# Side-chain substitutions in a minibinder against a DUF7344 domain-containing protein

The site on this target, a DUF7344 domain-containing protein from Natrialbaceae, posed a problem of mixed charge. Its largely helical surface set several arginines beside glutamates and neutral polar groups, with little purely hydrophobic area. Covering such groups strips away their water, a cost that a binder has to repay.

Target sequence: MTIHTDRLTNASDRRGRRGTDLPATFVDDSIPTAAVRRLLSNERRRAVVDALLETDEPLAIHQLVARLADAEHDATAVTSLHELRQRIHVSLCRTHLPLLENHRVVDYDPENGRVTPGARLSAVGSLLEVDLDGLE

Starting binder, 67 residues: SSPEDIFDNILADFYIDVMKIRRRNGHITRRALRRLARRYRRTLEANPALRQYLDLFDEAVREIARL

This is the structural model for those sequences.
Amino acid sequence: MTIHTDRLTNASDRRGRRGTDLPATFVDDSIPTAAVRRLLSNERRRAVVDALLETDEPLAIHQLVARLADAEHDATAVTSLHELRQRIHVSLCRTHLPLLENHRVVDYDPENGRVTPGARLSAVGSLLEVDLDGLE
Amino acid sequence: SSPEDIFDNILADFYIDVMKIRRRNGHITRRALRRLARRYRRTLEANPALRQYLDLFDEAVREIARL
């Protein structure tokens, strides 16, 4: 139980109340647009974000791998599905999930093979909606 | 595919080859790692669009070597 009023100069809390009441302003759940563009420039990172936004639930890594592999295999059909799943699994675990977690977009648990929405996932989702409406 | 997508697959294949060597031999020596890395590095160097990823690739190799 950690109401971080004294730690409100910092980010480890979820407040039921929005407000501007605090020392450090609350956990900074915003993310700069330029960082979002860089994070989503890779199709696999984008697909992870889309999957978590769509389900709004924790996902096992094998569920993410299967989903990404099915989409990529349908688009290319050049590599066997087994080989593609292996590439995606390695790529997610070694590169993309750590990068997304570093930006607080996901929470990655390698020990249990699970990925959950991070503190900034909602902010990324909001930026995607604005970009779809305003940019071509 | 974009250059980043191409690099993503090359890097994944590199990690897979490292894992295969470790599974077959129980470990990977620094010499074997450098030989494997040099092969992948030449592939990156040969494609101008991928040269921007050489530093990232070199860091991945250094991380493996530290283990």

All structures and outcomes here were computed, and none was checked by experiment. Each round made substitutions in the incumbent, the best binder design up to that point, and was compared with it.

## Round 1: methionine in place of Ile16

Ile16, in the binder's first helix, rested against the target's Gln86 and Arg87. With methionine there, predicted affinity decreased, and the starting design remained the incumbent. The variant could not be placed reliably on the target. Branched, compact isoleucine may have fitted this surface better than a longer, more flexible chain.

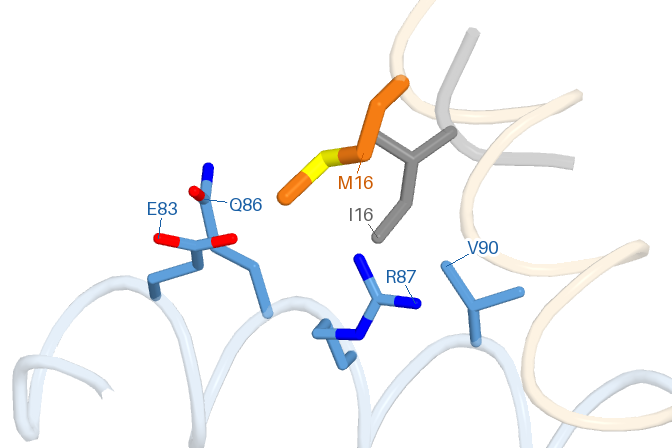
Methionine (orange) in place of Ile16 (gray), with the target's Glu83, Gln86, Arg87 and Val90 in blue. Here and below, any dashes link polar atoms that lie close in one sampled model; the description keeps to bonds found in a majority of the models.

## Round 2: tyrosine in place of Asn9

Asn9, also in the first helix, formed a hydrogen bond with the target's Arg44. Tyrosine was predicted to impair binding severely and was dropped. No dependable binding geometry emerged, but the large ring probably could not reproduce the short amide's hydrogen bond.

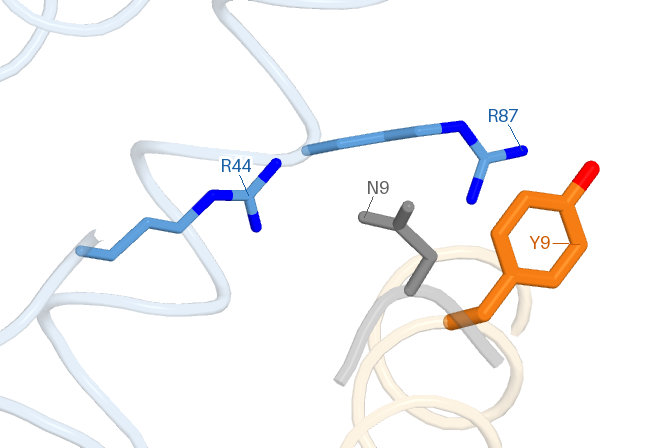
Tyrosine in place of Asn9, with the target's Arg44 and Arg87.

## Round 3: aspartate in place of Ala12

One helical turn further along, Ala12 lay against the target's Arg87. The aspartate variant underperformed by a wide margin in silico, and its position on the target was uncertain. Although an acid can pair with arginine, a spot suited to a methyl group may have offered too little room or water for a carboxylate. Alanine stayed.

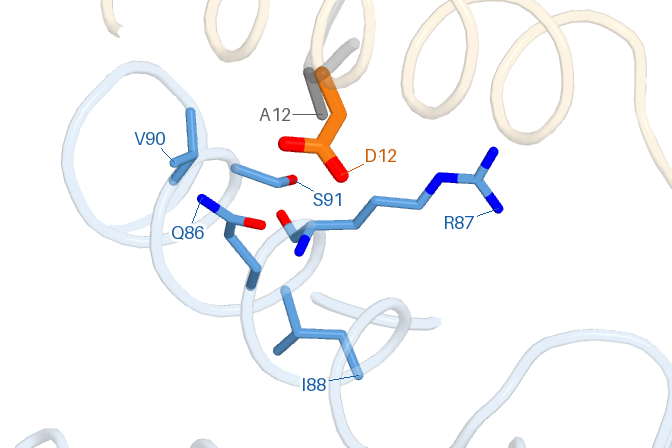
Aspartate in place of Ala12, overlaid on the earlier pose near the target's Arg87, Val90 and Ser91.

## Round 4: serine in place of Glu4

Early in the first helix, Glu4 hydrogen-bonded to the target's Ser41, leaned on Asn42 and formed a salt bridge with Arg45. Predicted affinity increased greatly with serine, and this variant became the incumbent.

Ser4 hydrogen-bonded to the target's Asn42, while the binder's Ser2 and Asp5 gained hydrogen bonds to the target's backbone at Ser41 and Glu43, respectively. The smaller side chain plausibly let this end of the binder settle against the target, outweighing the lost salt bridge.

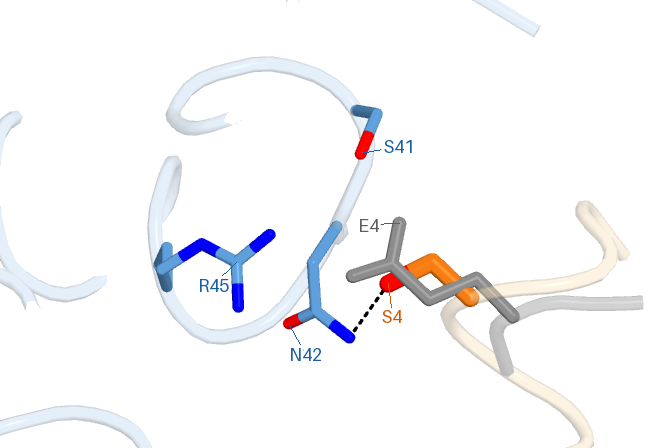
Serine in place of Glu4, with the target's Ser41, Asn42 and Arg45.

## Round 5: substitutions at Asp8, Asp13, Ile16 and Met19

The first helix received leucine in place of Asp8, glutamate in place of Asp13, methionine in place of Ile16 and valine in place of Met19. Asp8 had a salt bridge with the target's Arg44 and hydrogen bonds to its Asn42, Ser91 and His96. Asp13 paired with the target's Arg87, Ile16 met its Gln86 and Arg87, and Met19 grazed its Val90.

The set was predicted to diminish binding sharply and was discarded. No trustworthy complex resulted. Losing Asp8's polar network was a likely cause, although methionine at position 16 had already been unfavorable alone.

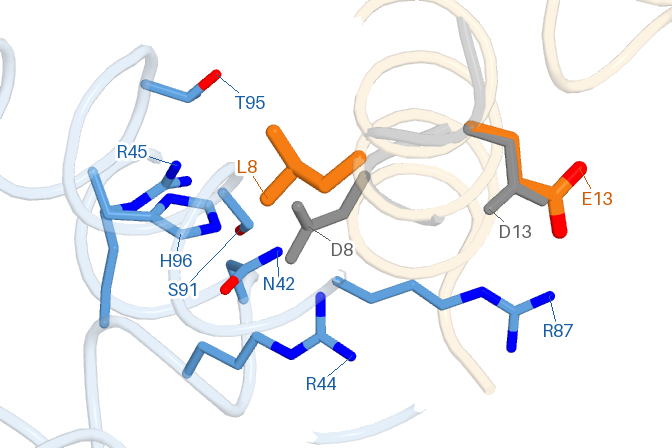
Leucine in place of Asp8 and glutamate in place of Asp13, overlaid on the earlier pose near the target's Arg44, Arg87 and His96.

## Round 6: asparagine in place of Ser4

The binder's Ser4 was hydrogen-bonded to the target's Asn42. Asparagine underperformed in silico, so serine was retained. The amide still bonded to Asn42, and the binder's Ile16 gained contact with the target's Val90, so the contacts did not explain the decline. A preference for small size would fit both this result and the one for glutamate.

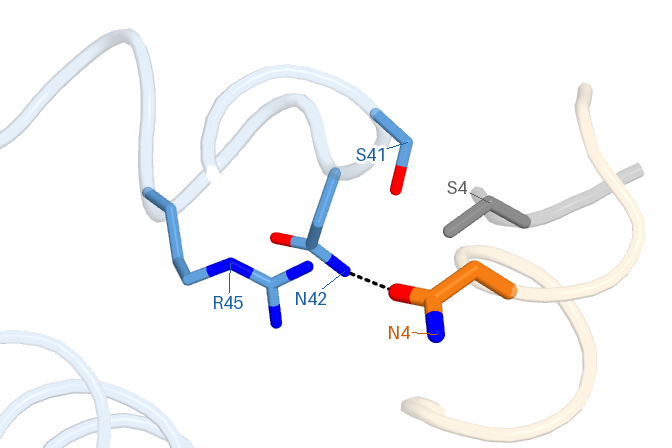
Asparagine in place of Ser4, with the target's Ser41, Asn42 and Arg45.

## Round 7: substitutions at Leu11, Asp13, Tyr15 and Ile16

This round put methionine in place of Leu11, glutamate in place of Asp13, glutamate in place of Tyr15 and tyrosine in place of Ile16. Leu11 had brushed the target's Thr95, and Asp13 had paired with its Arg87. Tyr15 lay across the target's Val90 and Arg94, and Ile16 against its Gln86 and Arg87.

Predicted affinity decreased steeply, and the incumbent stood. The new contacts could not be established. Disrupted packing at positions 15 and 16 was plausible, but no single substitution could be blamed.

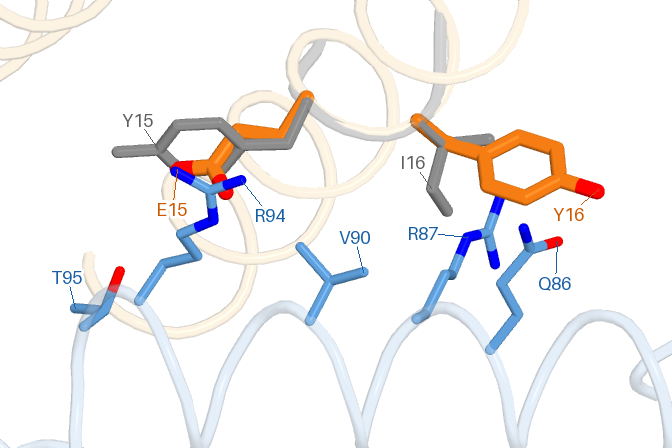
Glutamate in place of Tyr15 and tyrosine in place of Ile16, overlaid on the earlier pose near the target's Gln86, Arg87, Val90 and Arg94.

## Round 8: substitutions at Pro3, Asp8, Ala12 and Asp13

The variant carried histidine in place of Pro3, tryptophan in place of both Asp8 and Ala12, and alanine in place of Asp13. Pro3 had no consistent partner, Asp8 engaged the target's Asn42, Arg44, Ser91 and His96, and Ala12 and Asp13 both met its Arg87.

This combination underperformed heavily in silico and was rejected, with its binding geometry unresolved. Removing salt-bridging acids while crowding the contact face with large rings probably spoiled both charge and shape complementarity.

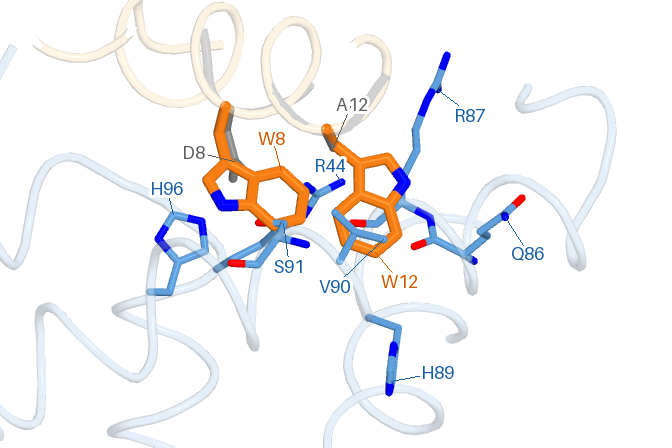
Tryptophan in place of Asp8 and Ala12, overlaid on the earlier pose near the target's Arg44, Arg87, Val90 and His96.

## Round 9: leucine in place of Asp5

Asp5, in the first helix, hydrogen-bonded to the target's Asn42 and the backbone of its Glu43, but also sat near Glu43's negative charge. Leucine was predicted to improve binding and was carried forward.

Leu5 rested on the target's Arg44. The binder's Ser2 exchanged its bond to the target's Ser41 for one to Glu43, the binder's Ala12 and Ile16 reached the target's Val90, and Asp8 lost its bond to the target's Ser91. Relief of charge repulsion, with packing along arginine's hydrocarbon stem, was the likely benefit.

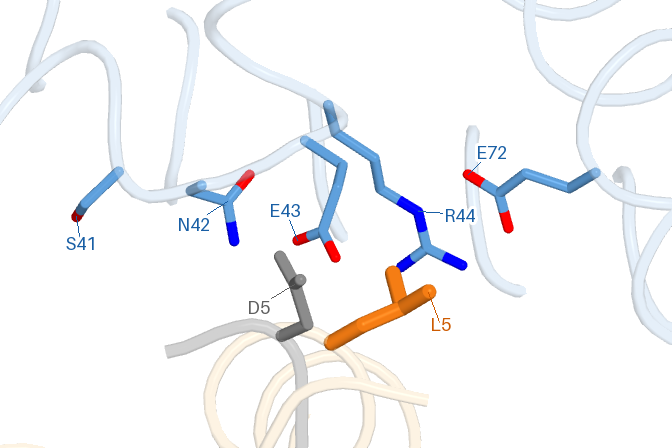
Leucine in place of Asp5, with the target's Asn42, Glu43 and Arg44.

## Round 10: substitutions at Ser4, Leu5, Leu11 and Glu63

The binder took glutamate in place of Ser4, histidine in place of Leu5, threonine in place of Leu11 and, in its third helix, tyrosine in place of Glu63. Ser4 had bonded to the target's Asn42 and Leu5 had rested on its Arg44, while Leu11 and Glu63 only skimmed its Thr95 and Arg94, respectively.

Together these were predicted to impair binding greatly, and none was kept. Glu4 regained the salt bridge with the target's Arg45, and Tyr63 met the target's His4. However, His5 scarcely reached Arg44, Thr11 had no lasting contact, and the binder's Ser2 lost its bond to the target's Glu43. Round 4 suggested that glutamate contributed to the decline.

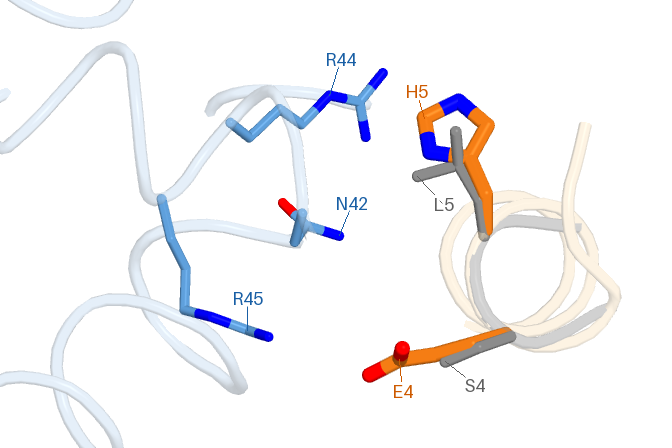
Histidine in place of Leu5 and glutamate in place of Ser4, with the old binder overlaid on the new pose near the target's Asn42, Arg44 and Arg45.

## Round 11: substitutions at Asn25, Leu56, Ile64 and Leu67

This round put aspartate in place of Asn25 in the first helix, glutamine in place of Leu56 and valine in place of Ile64 in the third, and glutamate in place of the terminal Leu67. Ile64 had lightly touched the target's Arg94, and the others had no stable target contact.

The variant outperformed the incumbent in silico and replaced it. Glu67 formed a salt bridge with the target's Arg94, Val64 still grazed that arginine, Gln56 brushed the target's Thr95, and Asp25 found no partner. The new ion pair was the most evident explanation, but it was never tested alone.

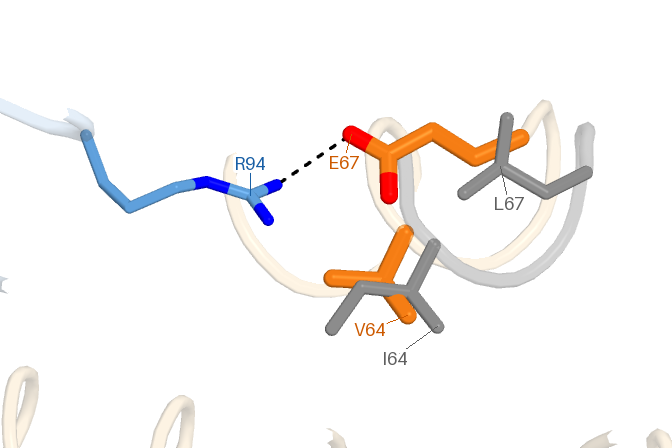
Valine in place of Ile64 and glutamate in place of Leu67, with the target's Arg94.

## Round 12: arginine in place of Asp8

The binder's Asp8 paired with the target's Arg44 and hydrogen-bonded to its Asn42 and His96. Reversing the charge caused a large decrease in predicted affinity, so aspartate remained. The complex could not be modelled with confidence, but a long cation would be expected to repel Arg44 and break those bonds.

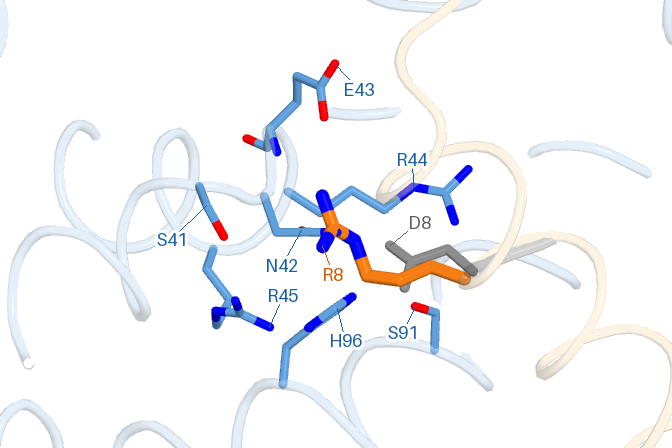
Arginine in place of Asp8, overlaid on the earlier pose near the target's Asn42, Arg44 and His96.

## Round 13: substitutions at Leu5, Asp8, Tyr15 and Ile16

The first helix took arginine in place of Leu5, tyrosine in place of Asp8, aspartate in place of Tyr15 and glutamine in place of Ile16. Leu5 and Asp8 had both contacted the target's Arg44, with Asp8 also bonding to its Asn42 and His96. Tyr15 and Ile16 together covered the target's Gln86, Arg87, Val90 and Arg94.

The changes were predicted to diminish binding drastically and were not adopted. No reliable placement was found. Polar anchoring and nonpolar packing probably both suffered, in unknown proportions.

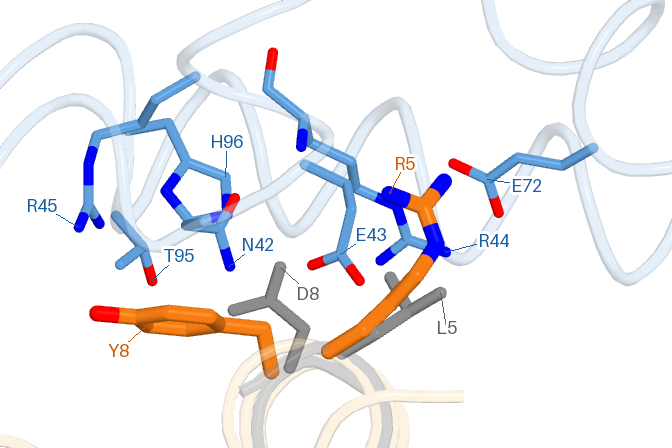
Tyrosine in place of Asp8 and arginine in place of Leu5, overlaid on the earlier pose near the target's Glu43, Arg44 and His96.

## Round 14: glutamate in place of Arg23

Arg23, late in the binder's first helix, made no persistent contact with the target. Predicted affinity was essentially unchanged with glutamate, and the incumbent was kept. Glu23 also lacked a partner, suggesting that charge mattered little this far from the interface.

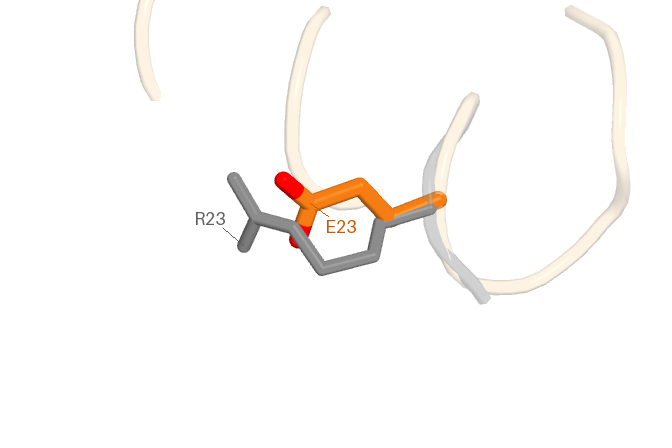
Glutamate in place of Arg23, with no target residue near enough to draw.

## Round 15: substitutions at Ser4, Asp8, Leu11 and Val64

The variant had aspartate in place of Ser4, alanine in place of Asp8, methionine in place of Leu11 and tryptophan in place of Val64. Ser4 had bonded to the target's Asn42, and Asp8 to its Asn42, Arg44 and His96. Leu11 and Val64 made glancing contact with its Thr95 and Arg94, respectively.

In silico, this design underperformed severely and was set aside, its contacts uncertain. Loss of Asp8's carboxylate was again a likely factor, though the other substitutions may have added to it.

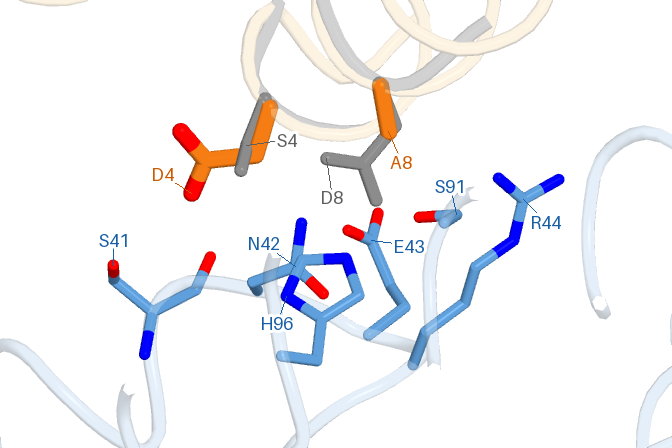
Alanine in place of Asp8 and aspartate in place of Ser4, overlaid on the earlier pose near the target's Asn42, Arg44 and His96.

## Round 16: tryptophan in place of Met19

Met19, in the first helix, only just reached the target's Val90. Tryptophan performed about equally in silico, and methionine stayed. The ring made no sustained target contact, so its extra surface apparently went unused.

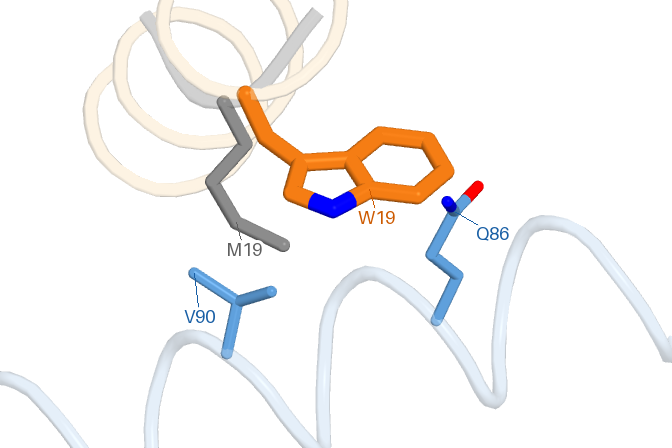
Tryptophan in place of Met19, with the target's Gln86 and Val90.

## Round 17: tryptophan in place of Asp13

The binder's Asp13 formed a salt bridge with the target's Arg87. Tryptophan was predicted to impair binding strongly and was not retained. Without a dependable model of the complex, the lost ion pair was the likeliest reason, though added bulk may also have mattered.

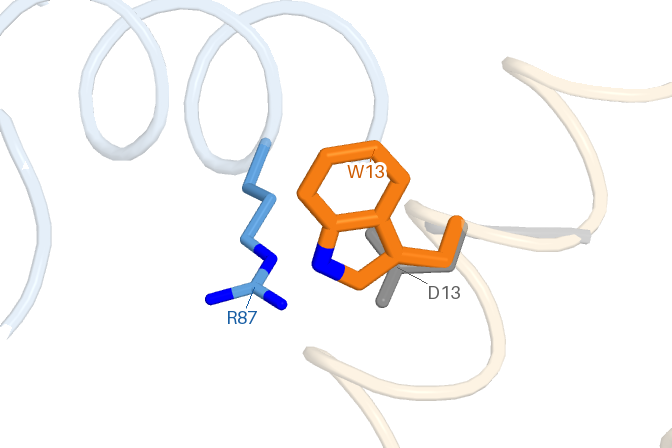
Tryptophan in place of Asp13, overlaid on the earlier pose near the target's Arg87.

## Round 18: tyrosine in place of Leu5

The binder's Leu5 lay against the target's Arg44. Tyrosine left predicted affinity about level, so leucine was kept. Tyr5 preserved that packing and also touched and hydrogen-bonded to the target's Glu72. The added bond may only have repaid the cost of displacing water.

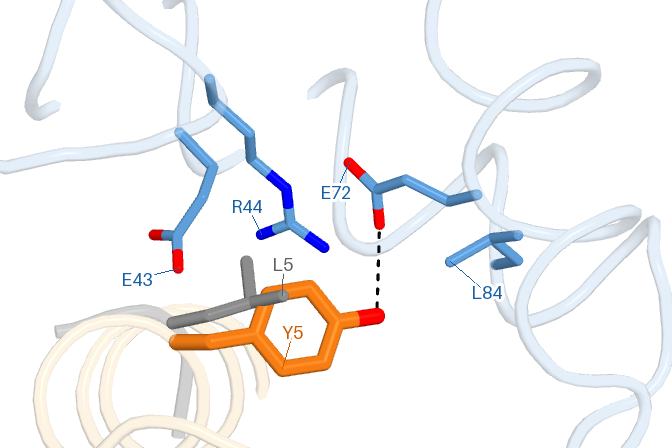
Tyrosine in place of Leu5, with the target's Glu43, Arg44 and Glu72.

## The final design and what the predictions favored

The best design overall came from round 11 and far outperformed the start in silico. It carried serine in place of Glu4, leucine in place of Asp5, aspartate in place of Asn25, glutamine in place of Leu56, valine in place of Ile64 and glutamate in place of Leu67. Its interface was predicted with confidence.

Final sequence: SSPSLIFDNILADFYIDVMKIRRRDGHITRRALRRLARRYRRTLEANPALRQYLDQFDEAVREVARE

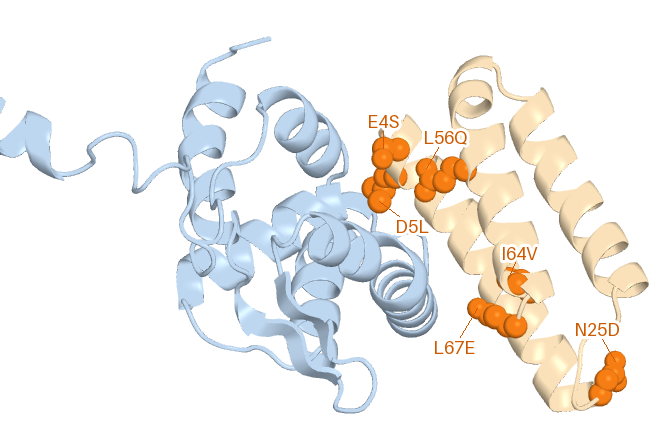
The final complex, with the target pale blue, the binder pale orange and side chains that differ from the start as orange spheres.

The predictions favored a first helix that met the target's arginines with short polar side chains: Asp8 and Asn9 for the target's Arg44, and Asp13 for its Arg87. Beside these, small Ala12, aromatic Tyr15 and branched Ile16 covered the patch around the target's Val90, although Tyr15 was never varied alone. Near the binder's amino terminus, the preference was for a small hydrogen-bonding residue at position 4 and an uncharged packing residue, leucine or tyrosine, at position 5. An acid at position 67 may have helped by reaching the target's Arg94.

The predictions disfavored every variant that replaced Asp8 or Asp13, as well as tyrosine at position 9, aspartate at 12, methionine at 16, longer side chains at 4 and an acid at 5 beside the target's Glu43. Added bulk at binder position 19 and reversed charge at 23 brought no predicted gain.